# Editing a nanobody against an Actinomycetes recombinase family protein

The target is a recombinase family protein from Actinomycetes.

Target sequence: MSWASPAQGRRGRPRQCPDEVLARVARLRAAGARLTDICSDMNAAGIATPGGGRTWWPSHVHRLLRTVDGEQQLALARTEVADR

Starting nanobody, numbered sequentially rather than by an antibody scheme: QVQLAETGGGLVQPGGARTLSCAASESIFSLSSMGWYRQAPGKPRELVAEIFAAGITLYGDSLKGRFTISRDNAANTVNLQMNNLAPEDTALYYCNAQRWGGNPVSHYWGQGTQVTVSS

This is the structural model for those sequences.
């Protein structure tokens, strides 16, 4: 079962989005959800933004998915999830 | 302790339909995305469907169009409507919940319910 753990980081990284949060965003995007719909879901679930805030905006999602880790998670999700 | 309970499995004729249900405790249900996975003998477990807190759904790549996931918040249940079943759909179907609100995310699995599509 490979759901629970991120790939190990060999270097200490400053502030990072939890891997599970990133994976959720990536899966929703791979399924064709609009950025605003992803924000609504993250807010409904009570998940904090990467900076610790309480409200997701499309810019949070867009920026997160453009990181190296975000691009990797999106590619993985697209192999598992039917696109629209 | 049992945290997720699947019902609705059994024997089905090819082309038939069936609804699986998964009951969750309030504490698991209220903060979770929930979904269904399946595993046929000798094969890896695969995603069937997932429904998120705001009601967004997603489906495994090969299953969209025949299966529909829905959420009943009043009953704390998630349902999987399966239509036009084929022998290839024979598998043990697991309910899954991912409870958010902590780090790491908590993962819960039911014991599974068998669906068998006779040839």
């Amino acid at each position: 079962m490979s759901w629970a753990s991120p790939a190990q980081g060999r270097r200490g990284r400053p502030r990072q989005c939890p891997d599970e949060v990133l994976a959720r965003v990536a899966r929703l995007r791979a399924a064709g959800a609009r950025l605003t719909d992803i924000c609504s879901d993250m807010n409904a679930a009570g998940i904090a933004t990467p900076g610790g805030g309480r409200t997701w905006w499309p810019s949070h999602v867009h920026r997160l998915l453009r990181t190296v880790d975000g691009e990797q998670q999106l590619a993985l999700a697209r192999t598992e999830v039917a696109d629209r | 302790q049992v945290q997720l309970a699947e019902t609705g499995g059994g024997l089905v004729q090819p082309g038939g339909a069936r609804t699986l249900s998964c009951a969750a405790s309030e504490s698991i249900f209220s903060l979770s995305s929930m979904g269904w996975y399946r595993q046929a003998p000798g094969k890896p477990r695969e995603l069937v469907a997932e429904i998120f807190a705001a009601g967004i759904t997603l489906y495994g790549d090969s299953l969209k169009g025949r299966f529909t996931i829905s959420r009943d918040n009043a009953a704390n249940t998630v349902n999987l409507q399966m239509n036009n079943l084929a022998p290839e759909d024979t598998a043990l179907y697991y309910c899954n919940a991912q409870r958010w609100g902590g780090n790491p995310v908590s993962h819960y699995w039911g014991q599974g319910t068998q669906v068998t599509v006779s040839s």

Every structure and binding effect described here is predicted by computation, not measured.

## CDR2 and CDR1

What does F52L, in the binder's CDR2, do to the starting design?

Prediction: The edit is computed to be strongly unfavorable. F52 lies against target R24, L28 and D41, whereas the leucine mutant cannot be placed reliably on the target. Leucine is hydrophobic too, so the ring's size and flat shape probably matter. The starting design remains the baseline, the best design so far.

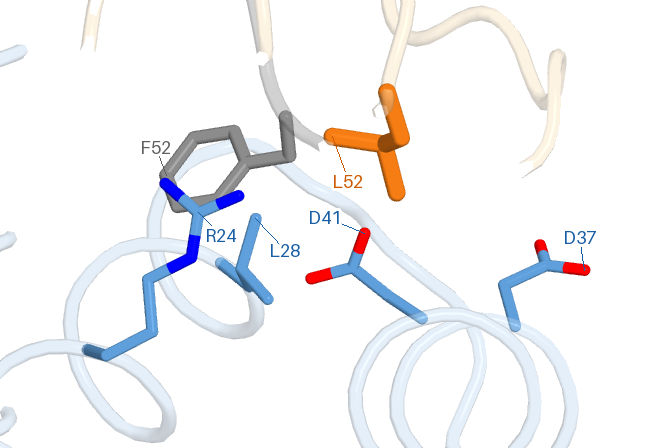
F52L beside target R24, L28, D37 and D41, with the old side chain gray, the new one orange and target residues blue. These views use one predicted model apiece and draw its polar contacts as dashes; the text follows the consensus of the predictions, so the two can differ.

How does a mutant with the CDR2 edits F52I and Y59I fare?

Prediction: Together they are computed to be highly unfavorable, and no dependable complex emerges. In the baseline, Y59 hydrogen-bonds backbone to backbone with target A82, which isoleucine could also do. That makes the missing F52 ring the likelier cause, though neither edit is isolated.

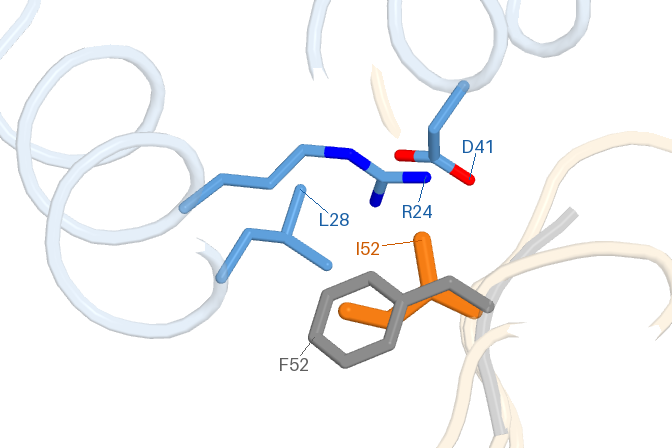
F52I overlaid on the baseline pose, with target R24, L28 and D41.

What follows from I28V in CDR1?

Prediction: This edit is computed to be favorable and enters the baseline. Neither isoleucine nor the smaller valine keeps a steady hold on the target. Elsewhere, binder S32 gains a backbone hydrogen bond to target R24, while binder K64 leaves target A82 and binder W100 leaves R24. The benefit may be indirect, through the way CDR1 settles.

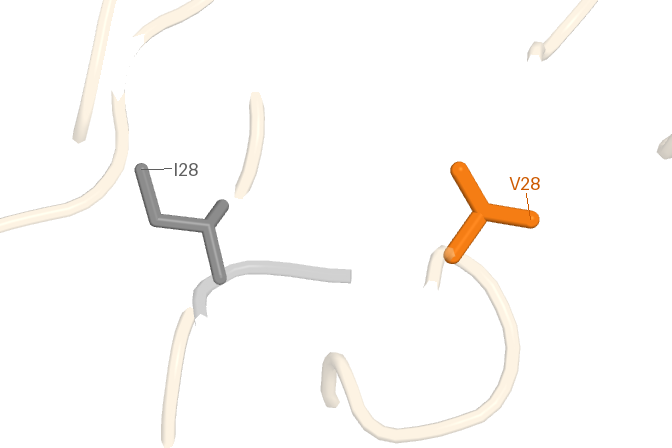
I28V, with the old binder overlaid on the new pose and no target residue close enough to draw.

What happens when CDR2 takes both E50P and Y59H?

Prediction: The pair is computed to be very unfavorable, leaving the binding mode uncertain. In the baseline, E50 forms a salt bridge with target R27, and Y59 bonds to A82 and rests against R84. Proline removes the charge and may distort the strand, but histidine's share of the damage is unknown.

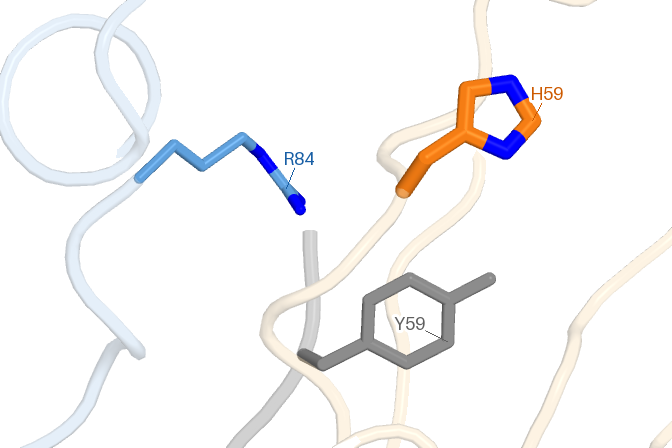
Y59H overlaid on the baseline pose, with target R84.

How do S33Q in CDR1 and F52S in CDR2 compare with the baseline?

Prediction: The computed effect is heavily unfavorable. Binder S33 only grazes target R24, whereas Q33 hydrogen-bonds to it. S52 hydrogen-bonds to target D41 but gives up the ring's packing against R24, L28 and D41. Binder S32 and A53 also lose their backbone bonds to R24 and D41, respectively. The new polar contacts apparently cannot make up for these losses.

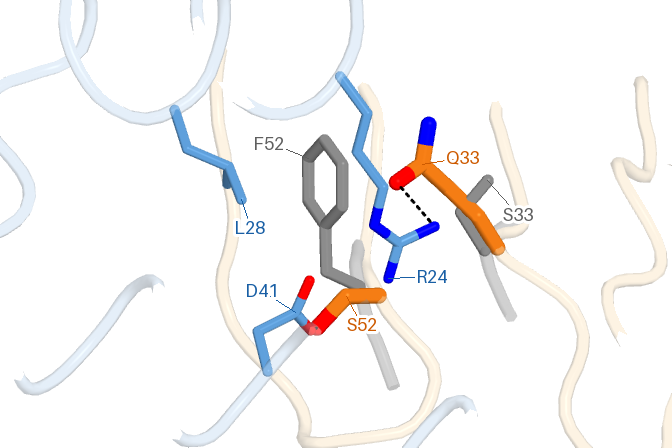
F52S and S33Q with target R24, L28 and D41.

What is the effect of E50S alone?

Prediction: It is computed to be sharply unfavorable, and the mutant has no trustworthy placement. Serine is short and neutral, so it cannot reproduce the glutamate's salt bridge with target R27. This single edit suggests that the charge pair helps anchor the nanobody.

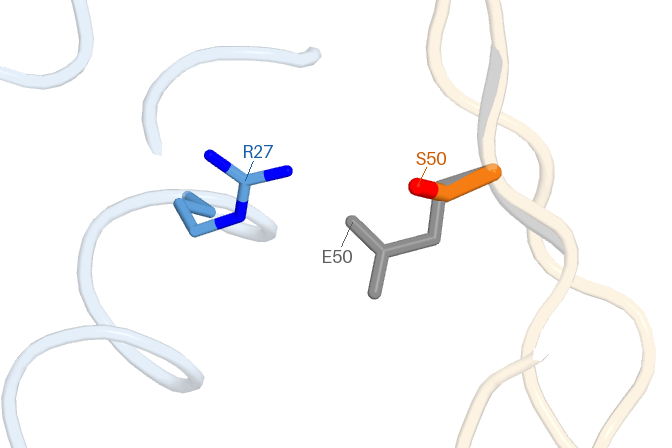
E50S overlaid on the baseline pose, with target R27.

What about S33R together with F52M?

Prediction: This mutant is computed to be unfavorable by a wide margin, with no reliable binding mode. Arginine puts a positive charge where serine brushed target R24, and flexible methionine replaces the ring against R24, L28 and D41. Either could be responsible.

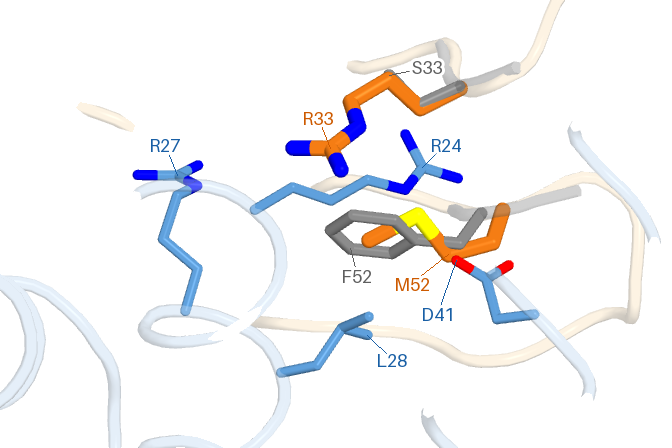
F52M and S33R overlaid on the baseline pose, with target R24, R27, L28 and D41.

How does F52Y compare?

Prediction: The edit is computed to be about neutral and is not kept. Tyrosine preserves the packing against target R24, L28 and D41 and adds a hydrogen bond to R27, while binder H107 stops packing against target E20. Retaining a six-membered aromatic ring appears to be enough, and the extra bond brings no net gain.

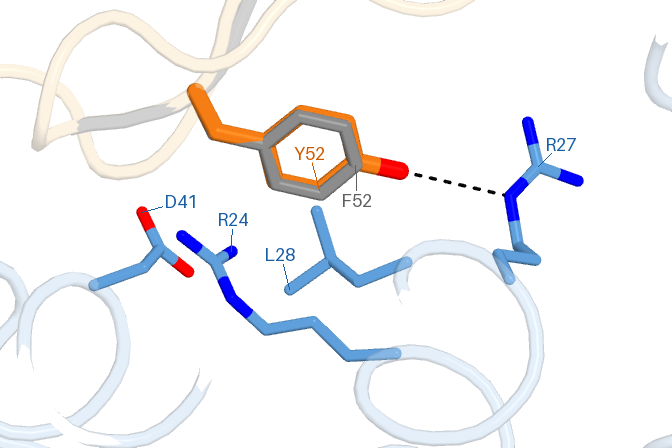
F52Y with target R24, R27, L28 and D41.

## CDR3 and CDR2

What does W100V do in CDR3?

Prediction: Valine is computed to be unfavorable here. Like tryptophan, it touches target V21 and I47, and it adds E20. However, binder S32 loses its bond to R24, and binder H107 loses its hold on E20. Valine may be too small to fill this hydrophobic patch and support the neighboring contacts.

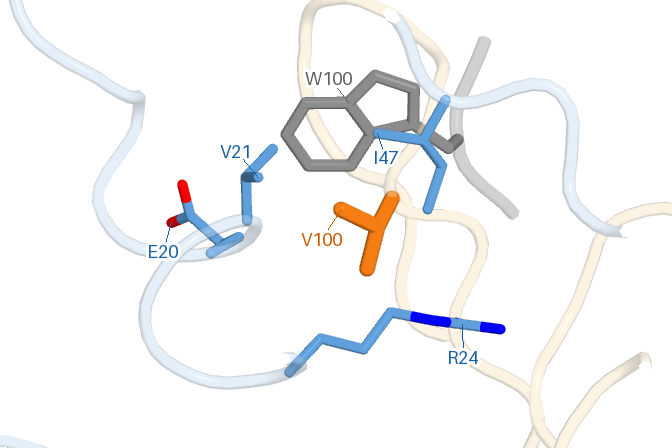
W100V, with the old binder overlaid on the new pose, beside target E20, V21, R24 and I47.

What comes of F52W in CDR2?

Prediction: The change is computed to be severely unfavorable, and the complex becomes uncertain. Aromatic character alone is therefore insufficient. The space that phenylalanine and tyrosine occupy among target R24, L28 and D41 probably cannot fit the wider double ring.

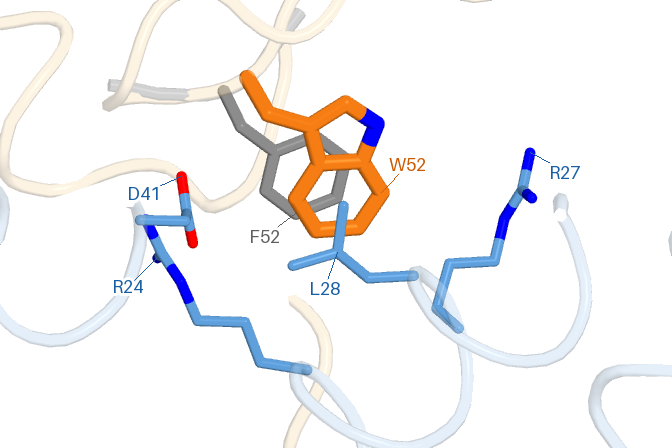
F52W with target R24, R27, L28 and D41.

How do the CDR3 edits W100F and V105L fare together?

Prediction: Their joint effect is computed to be strongly unfavorable. F100 keeps target I47 but trades V21 for E20 and R24, and L105 touches E20 as valine did. Binder L31 gains target A45, while binder S32 loses its bond to R24. These modest shifts do not explain so large a decline.

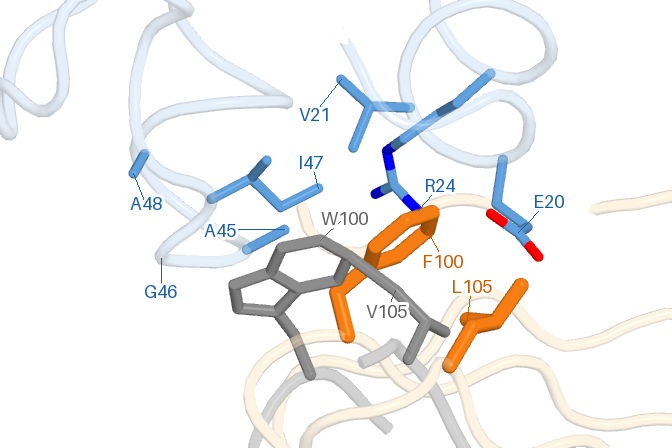
W100F and V105L with target E20, V21, R24, A45, G46, I47 and A48.

What is the outcome of Q98D in CDR3?

Prediction: Aspartate is computed to be unfavorable. Q98 lightly touches target R24, but the shorter D98 makes no lasting contact despite its complementary charge. Binder S33 and W100 pick up R24 as S32 releases it, and binder H107 stops packing against E20. An acid that finds no partner may be costly to place near an interface.

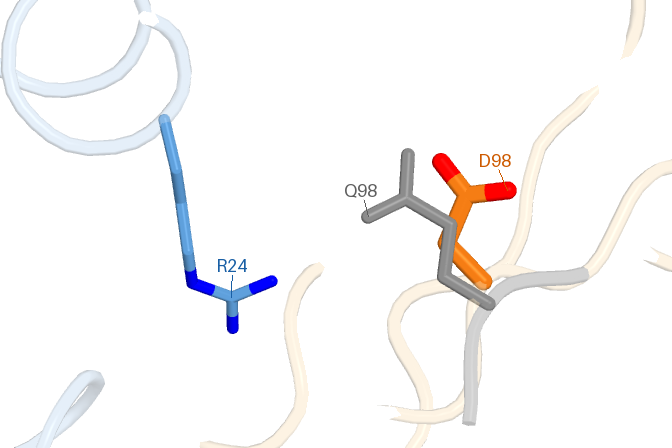
Q98D with target R24.

What happens with I56W in CDR2 plus W100L in CDR3?

Prediction: The combination is computed to make little difference, so the baseline stands. W56 retains isoleucine's contacts with target L28 and D37 and extends to G32, A33 and R84. L100 keeps I47 and exchanges V21 for E20 and R24. Both edits may be tolerated, or a gain from one may hide a loss from the other.

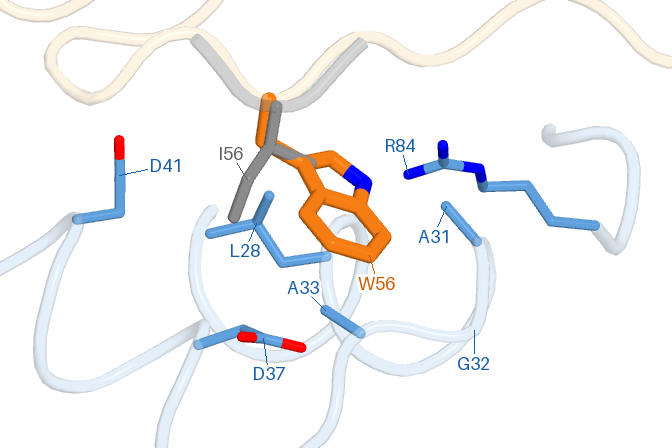
I56W with target L28, A31, G32, A33, D37, D41 and R84.

How does the baseline respond to Y59E in CDR2 and P104R in CDR3?

Prediction: The mutant is computed to be favorable, and both edits are carried forward. E59 keeps the backbone bond to target A82 but loses tyrosine's contact with R84. Neither proline nor arginine at 104 steadily touches the target. Nearby, binder G102 gains a backbone-to-backbone hydrogen bond with target A48, while binder H107 lets go of E20. Replacing proline may free CDR3 to make the new bond.

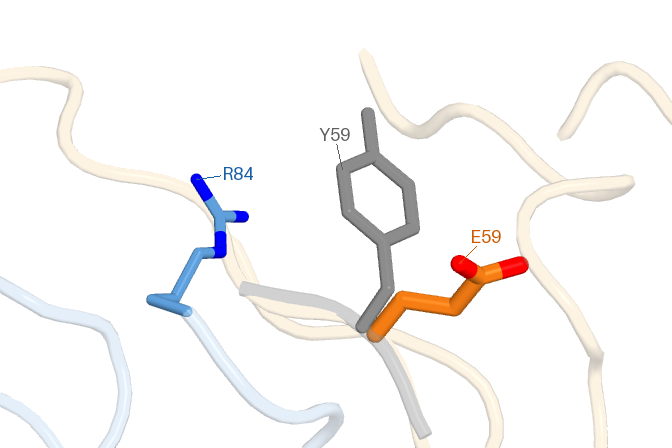
Y59E with target R84.

What does the reversal E59Y do?

Prediction: It is computed to leave binding essentially unchanged, and E59 stays. Both residues bond to target A82 through the backbone, consistent with the side chain mattering little. Because this mutant retains R104, it points to P104R as the source of the preceding gain.

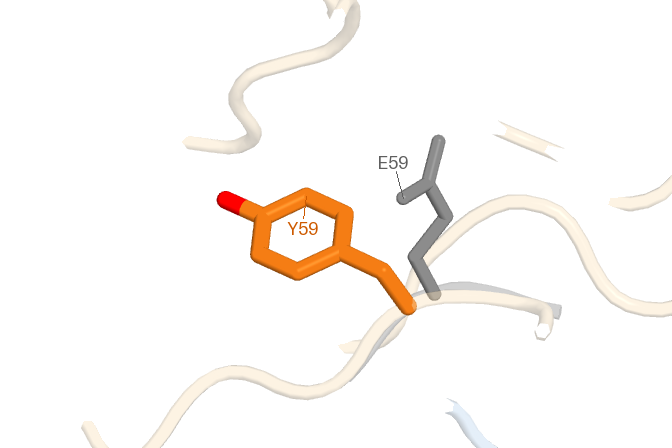
E59Y, with no target residue close enough to draw.

## Across the three loops

What is the effect of S32V in CDR1?

Prediction: The computed effect is roughly neutral, and the edit is not adopted. Serine's backbone bond to target R24 gives way to valine packing against A45. Binder S33 now hydrogen-bonds to R24, which may compensate.

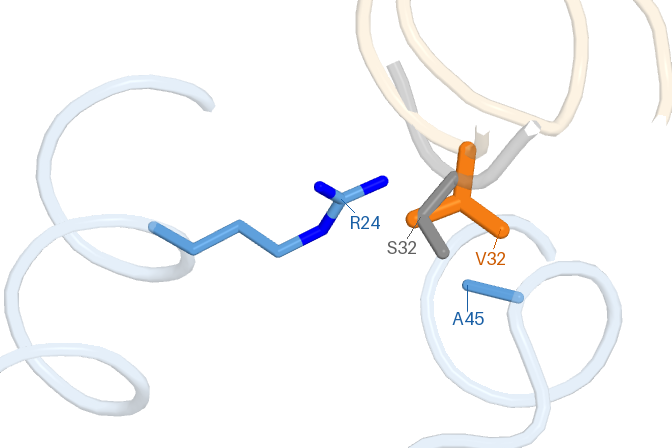
S32V with target R24 and A45.

How does A53Y in CDR2 fare?

Prediction: Tyrosine is computed to be neither favorable nor unfavorable, so alanine stays. Both make a backbone bond to target D41 and sit against A44 and A45, and binder W100 regains R24 in the mutant. The position seems to have room for a ring without needing one.

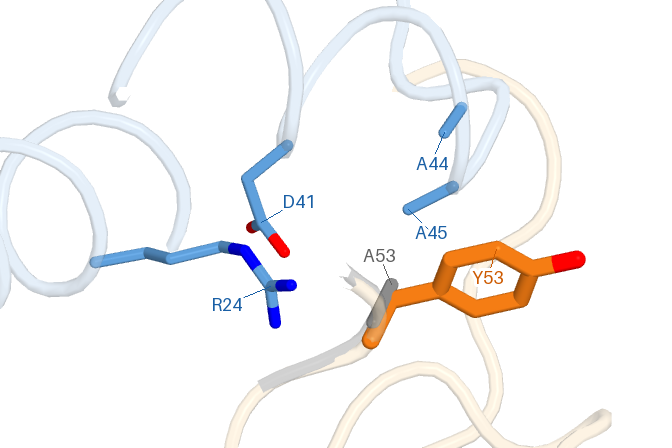
A53Y with target R24, D41, A44 and A45.

What results from F52I in CDR2 combined with W100F in CDR3?

Prediction: These edits are computed to be deeply unfavorable, and no credible pose is found. They replace the ring against target R24, L28 and D41 and shrink the one against E20, V21 and I47. Each has appeared in another strongly unfavorable pair, but neither is tested alone.

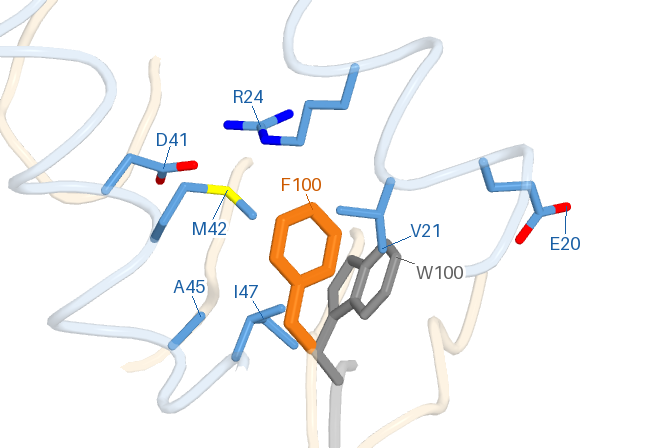
W100F with target E20, V21, R24, D41, M42, A45 and I47.

## The whole interface

The best design carries I28V, Y59E and P104R. It is computed to be far more favorable than the start, with a confidently predicted interface.

Final sequence: QVQLAETGGGLVQPGGARTLSCAASESVFSLSSMGWYRQAPGKPRELVAEIFAAGITLEGDSLKGRFTISRDNAANTVNLQMNNLAPEDTALYYCNAQRWGGNRVSHYWGQGTQVTVSS

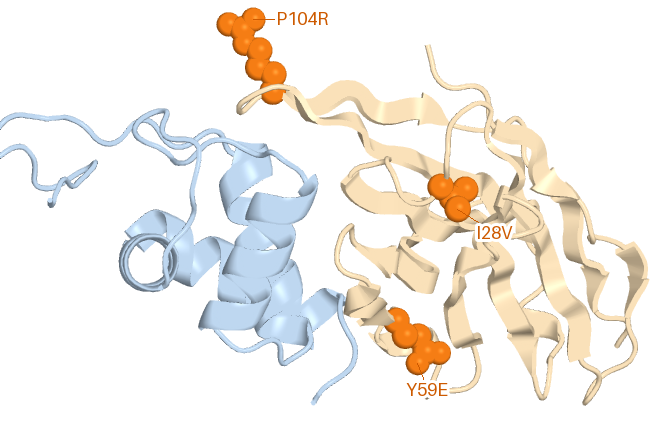
The final complex, with the target pale blue, the binder pale orange and side chains that differ from the start as orange spheres.

The predictions favor a binder that grips the target's helices through CDR2. Position 52 suits phenylalanine or tyrosine against target R24, L28 and D41, and position 50 suits glutamate opposite R27, which binder Y37 also hydrogen-bonds. Hydrophobic I56 covers target L28 and D37, while L58, never edited, covers R27, A31 and V81. In CDR3, tryptophan at 100 suits target E20, V21 and I47, with leucine matching it only in a mutant that also carries I56W.

Backbone hydrogen bonds complete the modelled interface: binder S32 to target R24, A53 and A54 to D41, E59 to A82, D61 to E80, and G102 to A48. Positions 32, 53 and 59 each tolerate a quite different side chain. Valine at 28 and arginine at 104 are favored without steady target contact, probably through loop shape.

The predictions argue against non-aromatic residues or tryptophan at 52, losing the acid at 50, valine at 100 and aspartate at 98. They also caution against assuming that an added contact means better binding.